# Side-chain variants of a minibinder against an Inovirus Gp2 family protein

The starting design was a 63-residue minibinder whose three helices gathered around a helix near the N terminus of its target, an Inovirus Gp2 family protein from Enterobacterales.

Starting design: MTIQEHLERISRAKLLIWRETWVDFLRAFGVDPSDVTEDDPDDDSDAGRIKKVFRQINRLLAR

Target: MDFPWPWNRKYTMNWFLLSLLNHHLDQLLERYSRLQPLRLDVFYQNDTWRYNHHGWNETEREVRQLTEHLMSESNIVGHFWVLECTSRHKCHAHIVMYLDGHHNQATFPVAEQAGTAWQKITQGEGYHNRCDRKKCYEADITRPVNYDDAAAIDNLRYIISYLAKEKSKHGQTYYGASEVPPASGLGRPRGLR

A model of the two together, with the target as the first chain:
Amino acid sequence: MDFPWPWNRKYTMNWFLLSLLNHHLDQLLERYSRLQPLRLDVFYQNDTWRYNHHGWNETEREVRQLTEHLMSESNIVGHFWVLECTSRHKCHAHIVMYLDGHHNQATFPVAEQAGTAWQKITQGEGYHNRCDRKKCYEADITRPVNYDDAAAIDNLRYIISYLAKEKSKHGQTYYGASEVPPASGLGRPRGLR
Amino acid sequence: MTIQEHLERISRAKLLIWRETWVDFLRAFGVDPSDVTEDDPDDDSDAGRIKKVFRQINRLLAR
């Protein structure tokens, strides 16, 4: 099978989201020579008002507030998020953020900044989870990715494909992605497909 | 929002790029893009899910 991107074959994919994720990453790698990815989940605390009453649209509004704030206040150069809903967590978001790897930025402070912003936006009802602490993620997601390192890019495509899984989306496709400005017109775009 | 609703918001230029991605998807699963028709029933296979979106893209480009 001659498929353009690796994905986590454990999951059935929403191919539309998988395409969005990979094209967005390609645009970022055309613009930035080195990316530092950061995976984060945000939730509502069990039995809070938001946990019990926020559906897709209310959760989307607050996640957009979060990502807009982070883009304005940090060295995050891009983001992509999706919503899911489960009986345990209710509506929640899976997020990938991309830092400019050129600045050698540590990811933990940015993850904690995001968690603090989420708590403020949700008036104390929200919490976050760093996905780079789990053994199945940590070795792979913490690796910076150079635009010309095909193995690192393939590893990142595999990891972020989790956001595109069909499970827990219930036929809905709630997502958001940062706009990526085109590369300068003076040179060829790198990796654009 | 549904995939169809998202696709309706995408510019024609982006839809053409997306169509080429879907051609690659179809070929990766052994499907010739010319064999994808409006008469095909929907199914839950990877190929079936890819065909469904390919038809949606093609409908929008035909407008």

Ile3, His6 and Leu7 of the binder's first helix clustered around target Phe16. Its second helix laid Trp18, Trp22, Phe25 and Phe29 across a surface that included target Phe3, Trp5, Trp7, Trp15, Phe16, Ser19 and Leu20. The third met target Trp15, and binder Arg49 formed a salt bridge with target Glu166. All structures and effects here were computed, with predictions rather than experiments deciding each outcome.

Each trial altered the template, meaning the best design up to that point.

## 1. I10F

Binder Ile10, in the loop after the first helix, only grazed target Phe16. Phenylalanine was predicted to be strongly advantageous, and I10F entered the template. The new ring packed against Phe16, probably filling space that the shorter isoleucine had left open.

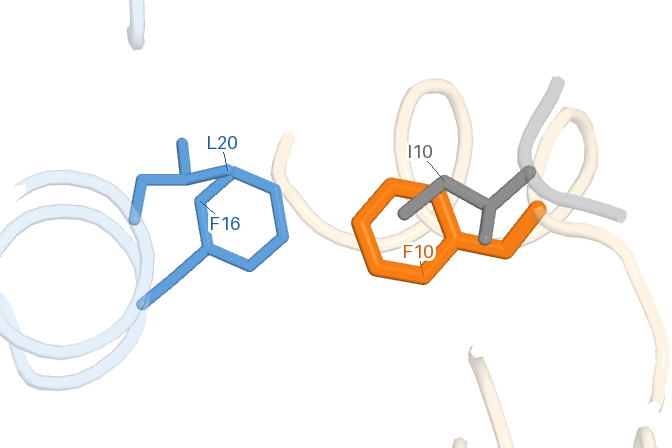
I10F beside target Phe16 and Leu20, with the old side chain gray, the new one orange and target residues blue. Each close-up shows one of several predicted models, with close polar atoms joined by dashes; the text goes by what most predictions agree on, which may be fewer bonds.

## 2. I50T

In the binder's third helix, Ile50 rested against target Trp15. Threonine was predicted to destabilize the complex, so isoleucine stayed. Thr50 hardly reached Trp15, and binder Phe29 shifted from target Trp7 to Phe3. The smaller, more polar side chain likely covered the indole less well.

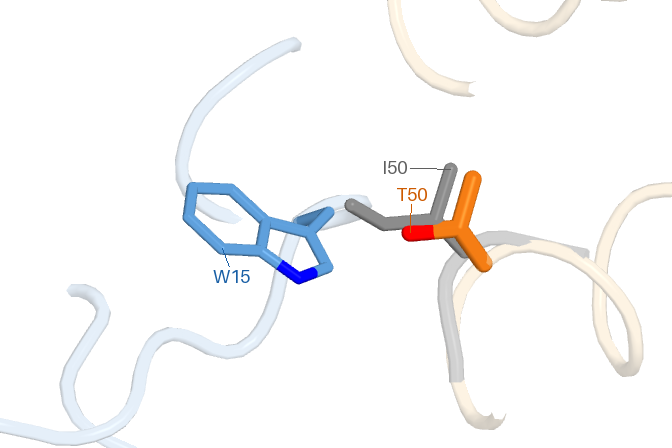
I50T with target Trp15.

## 3. I50F

The same binder isoleucine on target Trp15 was next exchanged for phenylalanine. This was predicted to be severely damaging and was not kept. Phe50 still packed on Trp15, while binder Phe29 again traded target Trp7 for Phe3. The contacts do not explain so large a penalty, though both trials together suggest a need for isoleucine's size and shape.

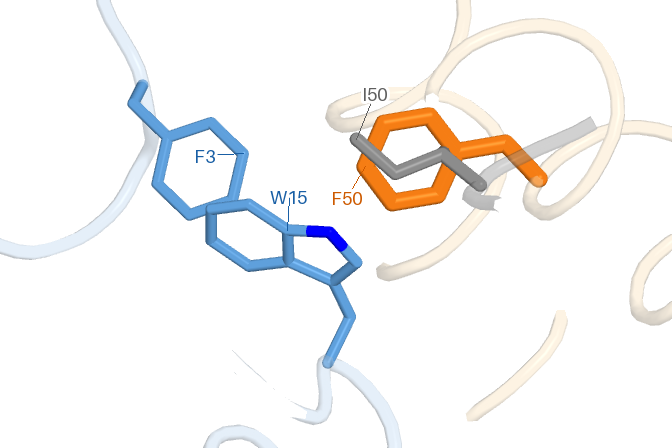
I50F with target Phe3 and Trp15.

## 4. L7E

Leu7, in the binder's first helix, lay against target Phe16. With glutamate there, the complex was predicted to be greatly destabilized, and the template was unchanged. The variant could not be placed reliably on the target. A plausible cause was the cost of burying a charge in the hydrophobic cluster around Phe16.

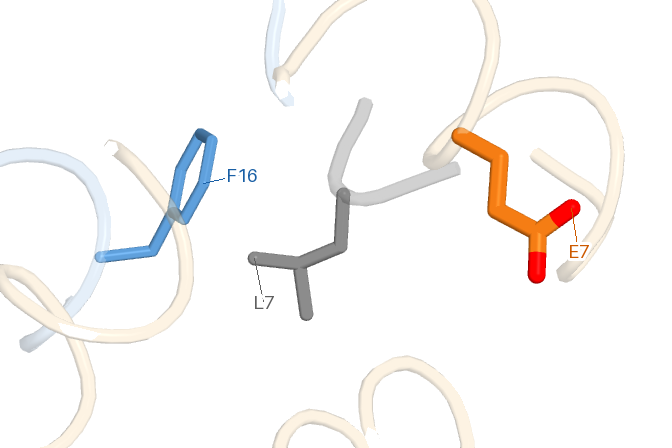
L7E laid onto the template's pose, with target Phe16.

## 5. F29N

Binder Phe29, in the second helix, touched target Trp7 and Trp15. Asparagine was predicted to do serious damage and was dropped. Asn29 instead contacted target Met1 and Asp2, hydrogen bonding to the latter's backbone, and binder Trp22 and Phe25 lost some of their original packing. Polar contact with the target's terminus apparently could not replace a ring against the tryptophans.

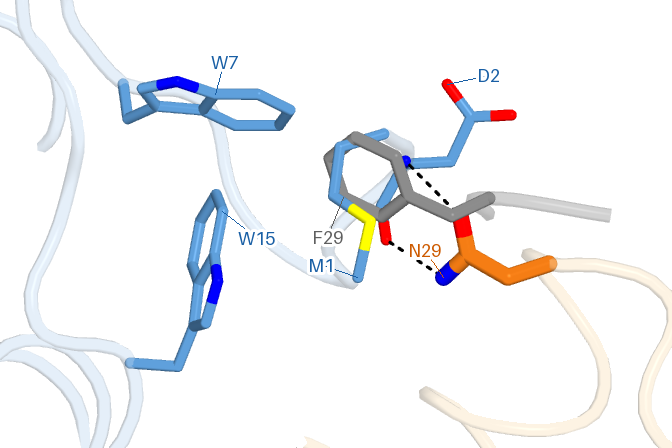
F29N with target Met1, Asp2, Trp7 and Trp15.

## 6. F25R

One turn earlier, binder Phe25 packed against target Phe3, Trp5, Trp15 and Ser19. Arginine was predicted to be tolerated, with no clear gain, so Phe25 remained. Arg25 kept the packing on Phe3 and Trp5 and hydrogen bonded to Ser19. Binder Asp46 gained hydrogen bonds to target Trp15 and the Met13 backbone, while binder Thr21 lost target Trp5 and His23. Gains and losses may have cancelled.

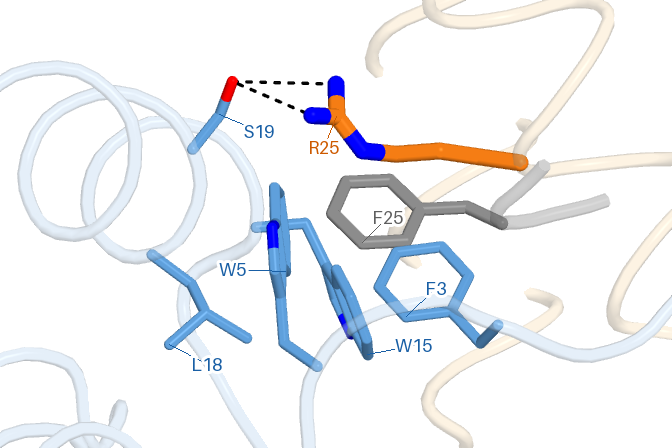
F25R with target Phe3, Trp5, Trp15, Leu18 and Ser19.

## 7. L7D

Aspartate replaced binder Leu7, the first-helix neighbor of target Phe16. The mutation was predicted to be highly damaging, and leucine was retained. As with glutamate, no dependable binding arrangement emerged. That both acids fared so poorly points to charge or lost hydrophobic packing more than to side-chain length.

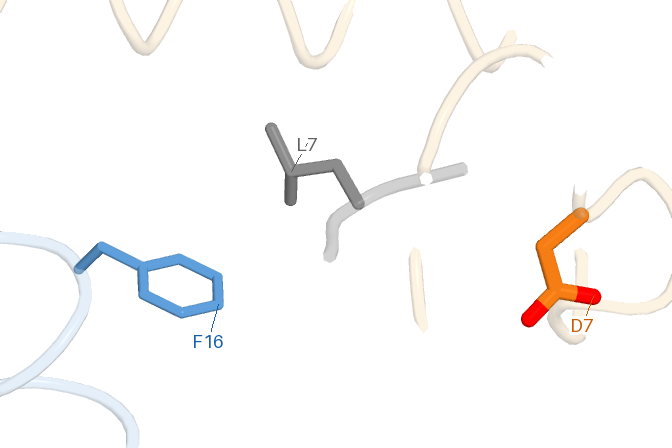
L7D laid onto the template's pose, with target Phe16.

## 8. R27E

Arg27, in the binder's second helix, leaned on target Met1. Reversing its charge was predicted to be neutral, and the template kept arginine. Glu27 only brushed that methionine, suggesting that neither the contact nor the positive charge contributed much.

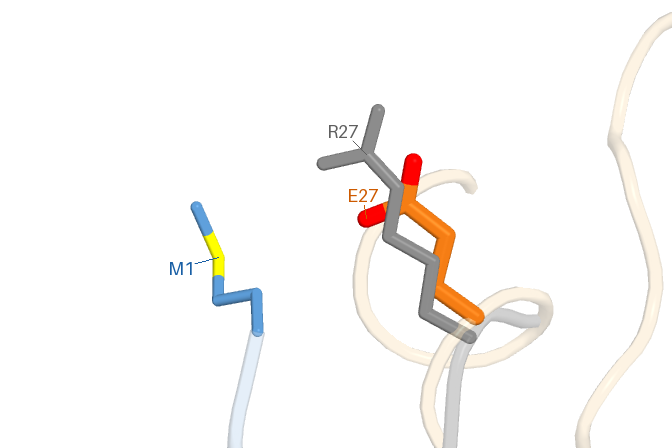
R27E with target Met1.

## 9. W18R

In the template, Trp18 of the binder's second helix covered target Phe16, Ser19, Leu20 and His23. Arginine was predicted to stabilize the complex greatly, and W18R was carried forward. Arg18 hydrogen bonded to Ser19 and His23 while still packing on Leu20. Binder Thr21 also gained packing on His23, and the backbone of binder Met1 bonded to target Tyr174. Arginine's aliphatic stem and polar tip probably suited this partly polar patch better than a bulky indole.

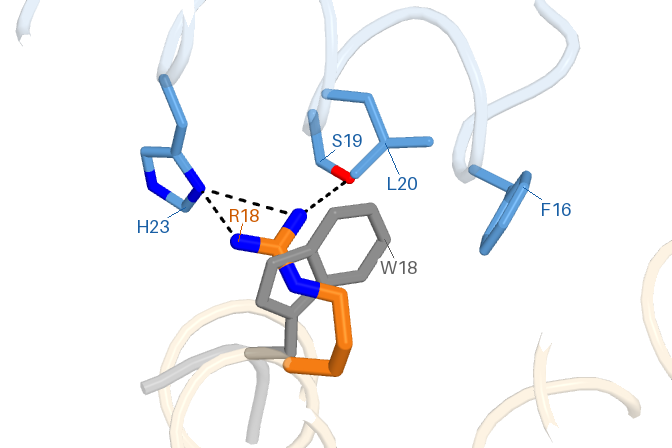
W18R with target Phe16, Ser19, Leu20 and His23.

## 10. R18H

Binder Arg18, which bonded to target Ser19 and His23 and lay on Leu20, was changed to histidine. The prediction was that this would be tolerated without benefit, so arginine stayed. His18 preserved the Ser19 hydrogen bond and Leu20 packing but lacked the bond to His23, which therefore seemed dispensable.

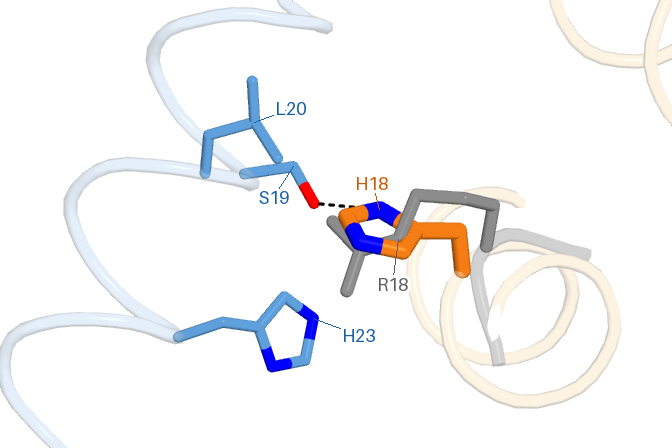
R18H with target Ser19, Leu20 and His23.

## 11. H6D

His6, in the binder's first helix, nestled against target Phe16, Thr173 and Tyr175 and hydrogen bonded to the Thr173 backbone. Strong destabilization was predicted for aspartate, which was not adopted. The variant's position on the target was uncertain. A short carboxylate presumably could supply neither the ring's packing nor the same hydrogen bond.

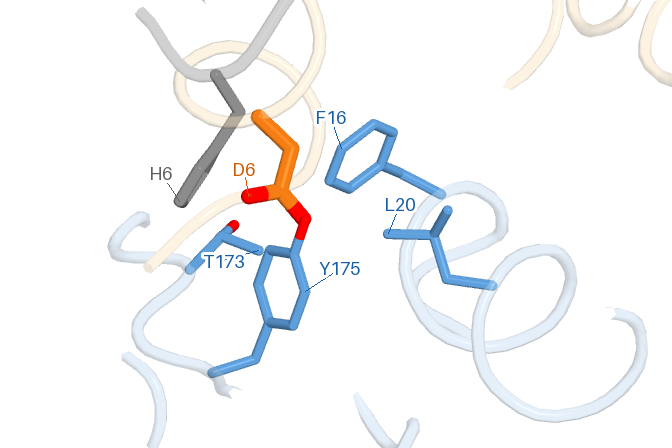
H6D laid onto the template's pose, with target Phe16, Leu20, Thr173 and Tyr175.

## 12. W22F

Binder Trp22, midway along the second helix, contacted target Trp15, Phe16 and Ser19. Phenylalanine was predicted to be advantageous and joined the template. Phe22 kept both aromatic partners and released Ser19. Binder Thr21 moved from target His23 to Ser19, binder Phe10 reached target Leu20, and binder Arg18 lost its bond to His23. The smaller ring may have let its neighbors settle more snugly.

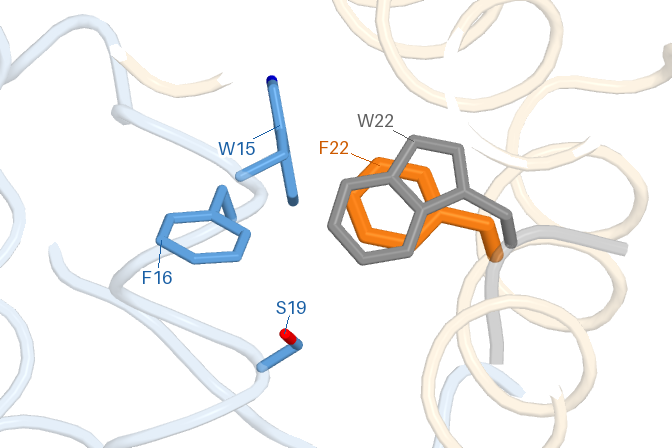
W22F with target Trp15, Phe16 and Ser19.

## 13. K14S

Early in the second helix, binder Lys14 made glancing contact with target Gly191 and Leu192. Serine was predicted to leave stability about the same and was not carried forward. Ser14 had no persistent partner, although binder Arg18 gained contacts with target His23 and the Ser19 backbone. The lysine appeared peripheral.

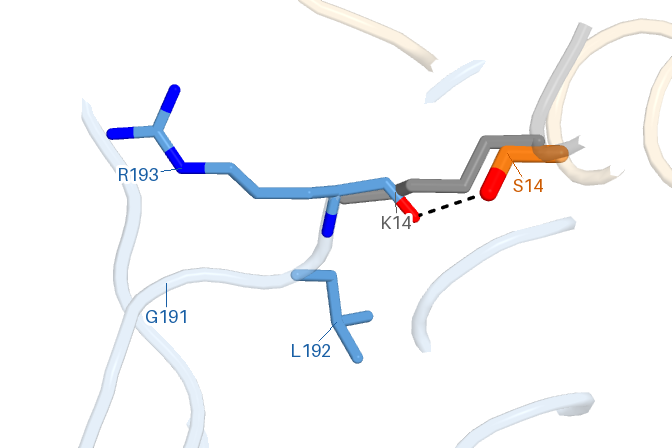
K14S with target Gly191, Leu192 and Arg193.

## 14. F10N

The binder's loop residue Phe10 now packed on target Phe16 and Leu20. Asparagine was predicted to destabilize the complex sharply, so phenylalanine stayed. The binder shifted, with Asn10 hydrogen bonding to target Arg64 and the Tyr175 backbone. Binder Arg18 lost target Ser19 and Leu20, and binder Met1 lost its backbone pairing with target Thr173. The ring had likely helped hold the whole binder in register.

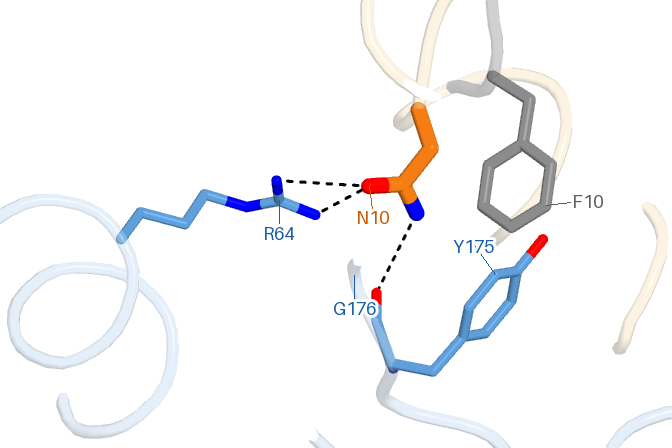
F10N, with the old binder laid onto the new pose, beside target Arg64, Tyr175 and Gly176.

## 15. R63Q

Arg63, at the binder's C terminus, had no lasting contact with the target. Glutamine was predicted to be neutral, leaving the template as it was. It found no partner either, as expected for a position away from the interface.

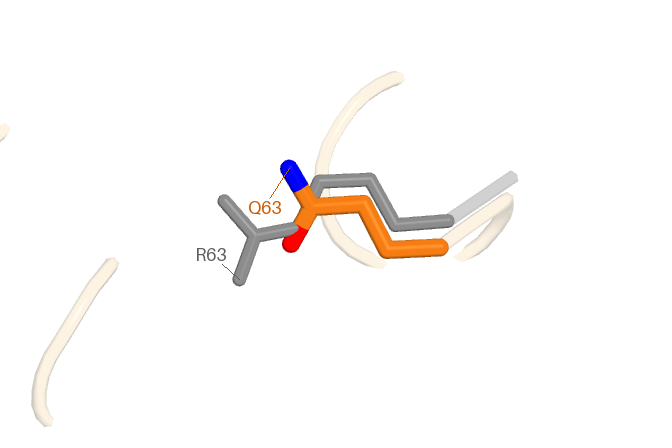
R63Q, with no target residue near enough to draw.

## 16. D46E

Asp46, in the binder's third helix, sat against target Trp15. The longer glutamate was predicted to be tolerated but did not displace aspartate. Glu46 packed on target Thr12 and Trp15 and hydrogen bonded to the latter. Why these added contacts brought no gain was unclear.

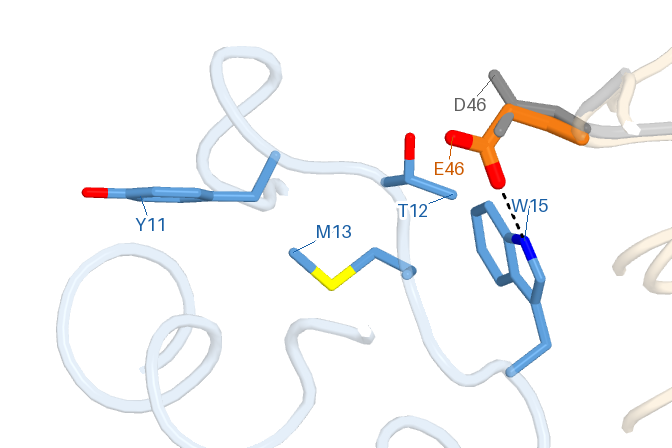
D46E with target Tyr11, Thr12, Met13 and Trp15.

## The best design and what the target favors

The best design carried I10F/W18R/W22F and was predicted to form a far more stable complex than the starting design.

Final design: MTIQEHLERFSRAKLLIRRETFVDFLRAFGVDPSDVTEDDPDDDSDAGRIKKVFRQINRLLAR

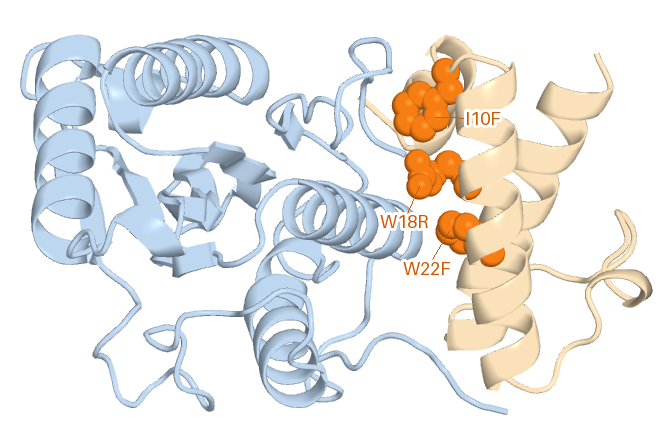
The final complex, with the target pale blue, the binder pale orange and the I10F/W18R/W22F side chains as orange spheres.

The predictions favored well-fitted hydrophobic cover for target Trp15 and Phe16. Around Phe16, that meant binder Leu7 and Phe10, with His6 also linking to the target Thr173 backbone. Around Trp15, it meant binder Phe29 and Ile50. Binder position 22 bridged both target rings and did better with phenylalanine than tryptophan.

Near target Ser19 and Leu20, the predictions favored a side chain at binder position 18 that could both pack and hydrogen bond, either arginine or histidine. Position 25 accepted arginine as well as phenylalanine, and the mutations tried at 14, 27, 46 and 63 mattered little. The changes to avoid in the binder were acids at 7, aspartate at 6, asparagine at 10 or 29, and either threonine or phenylalanine at 50.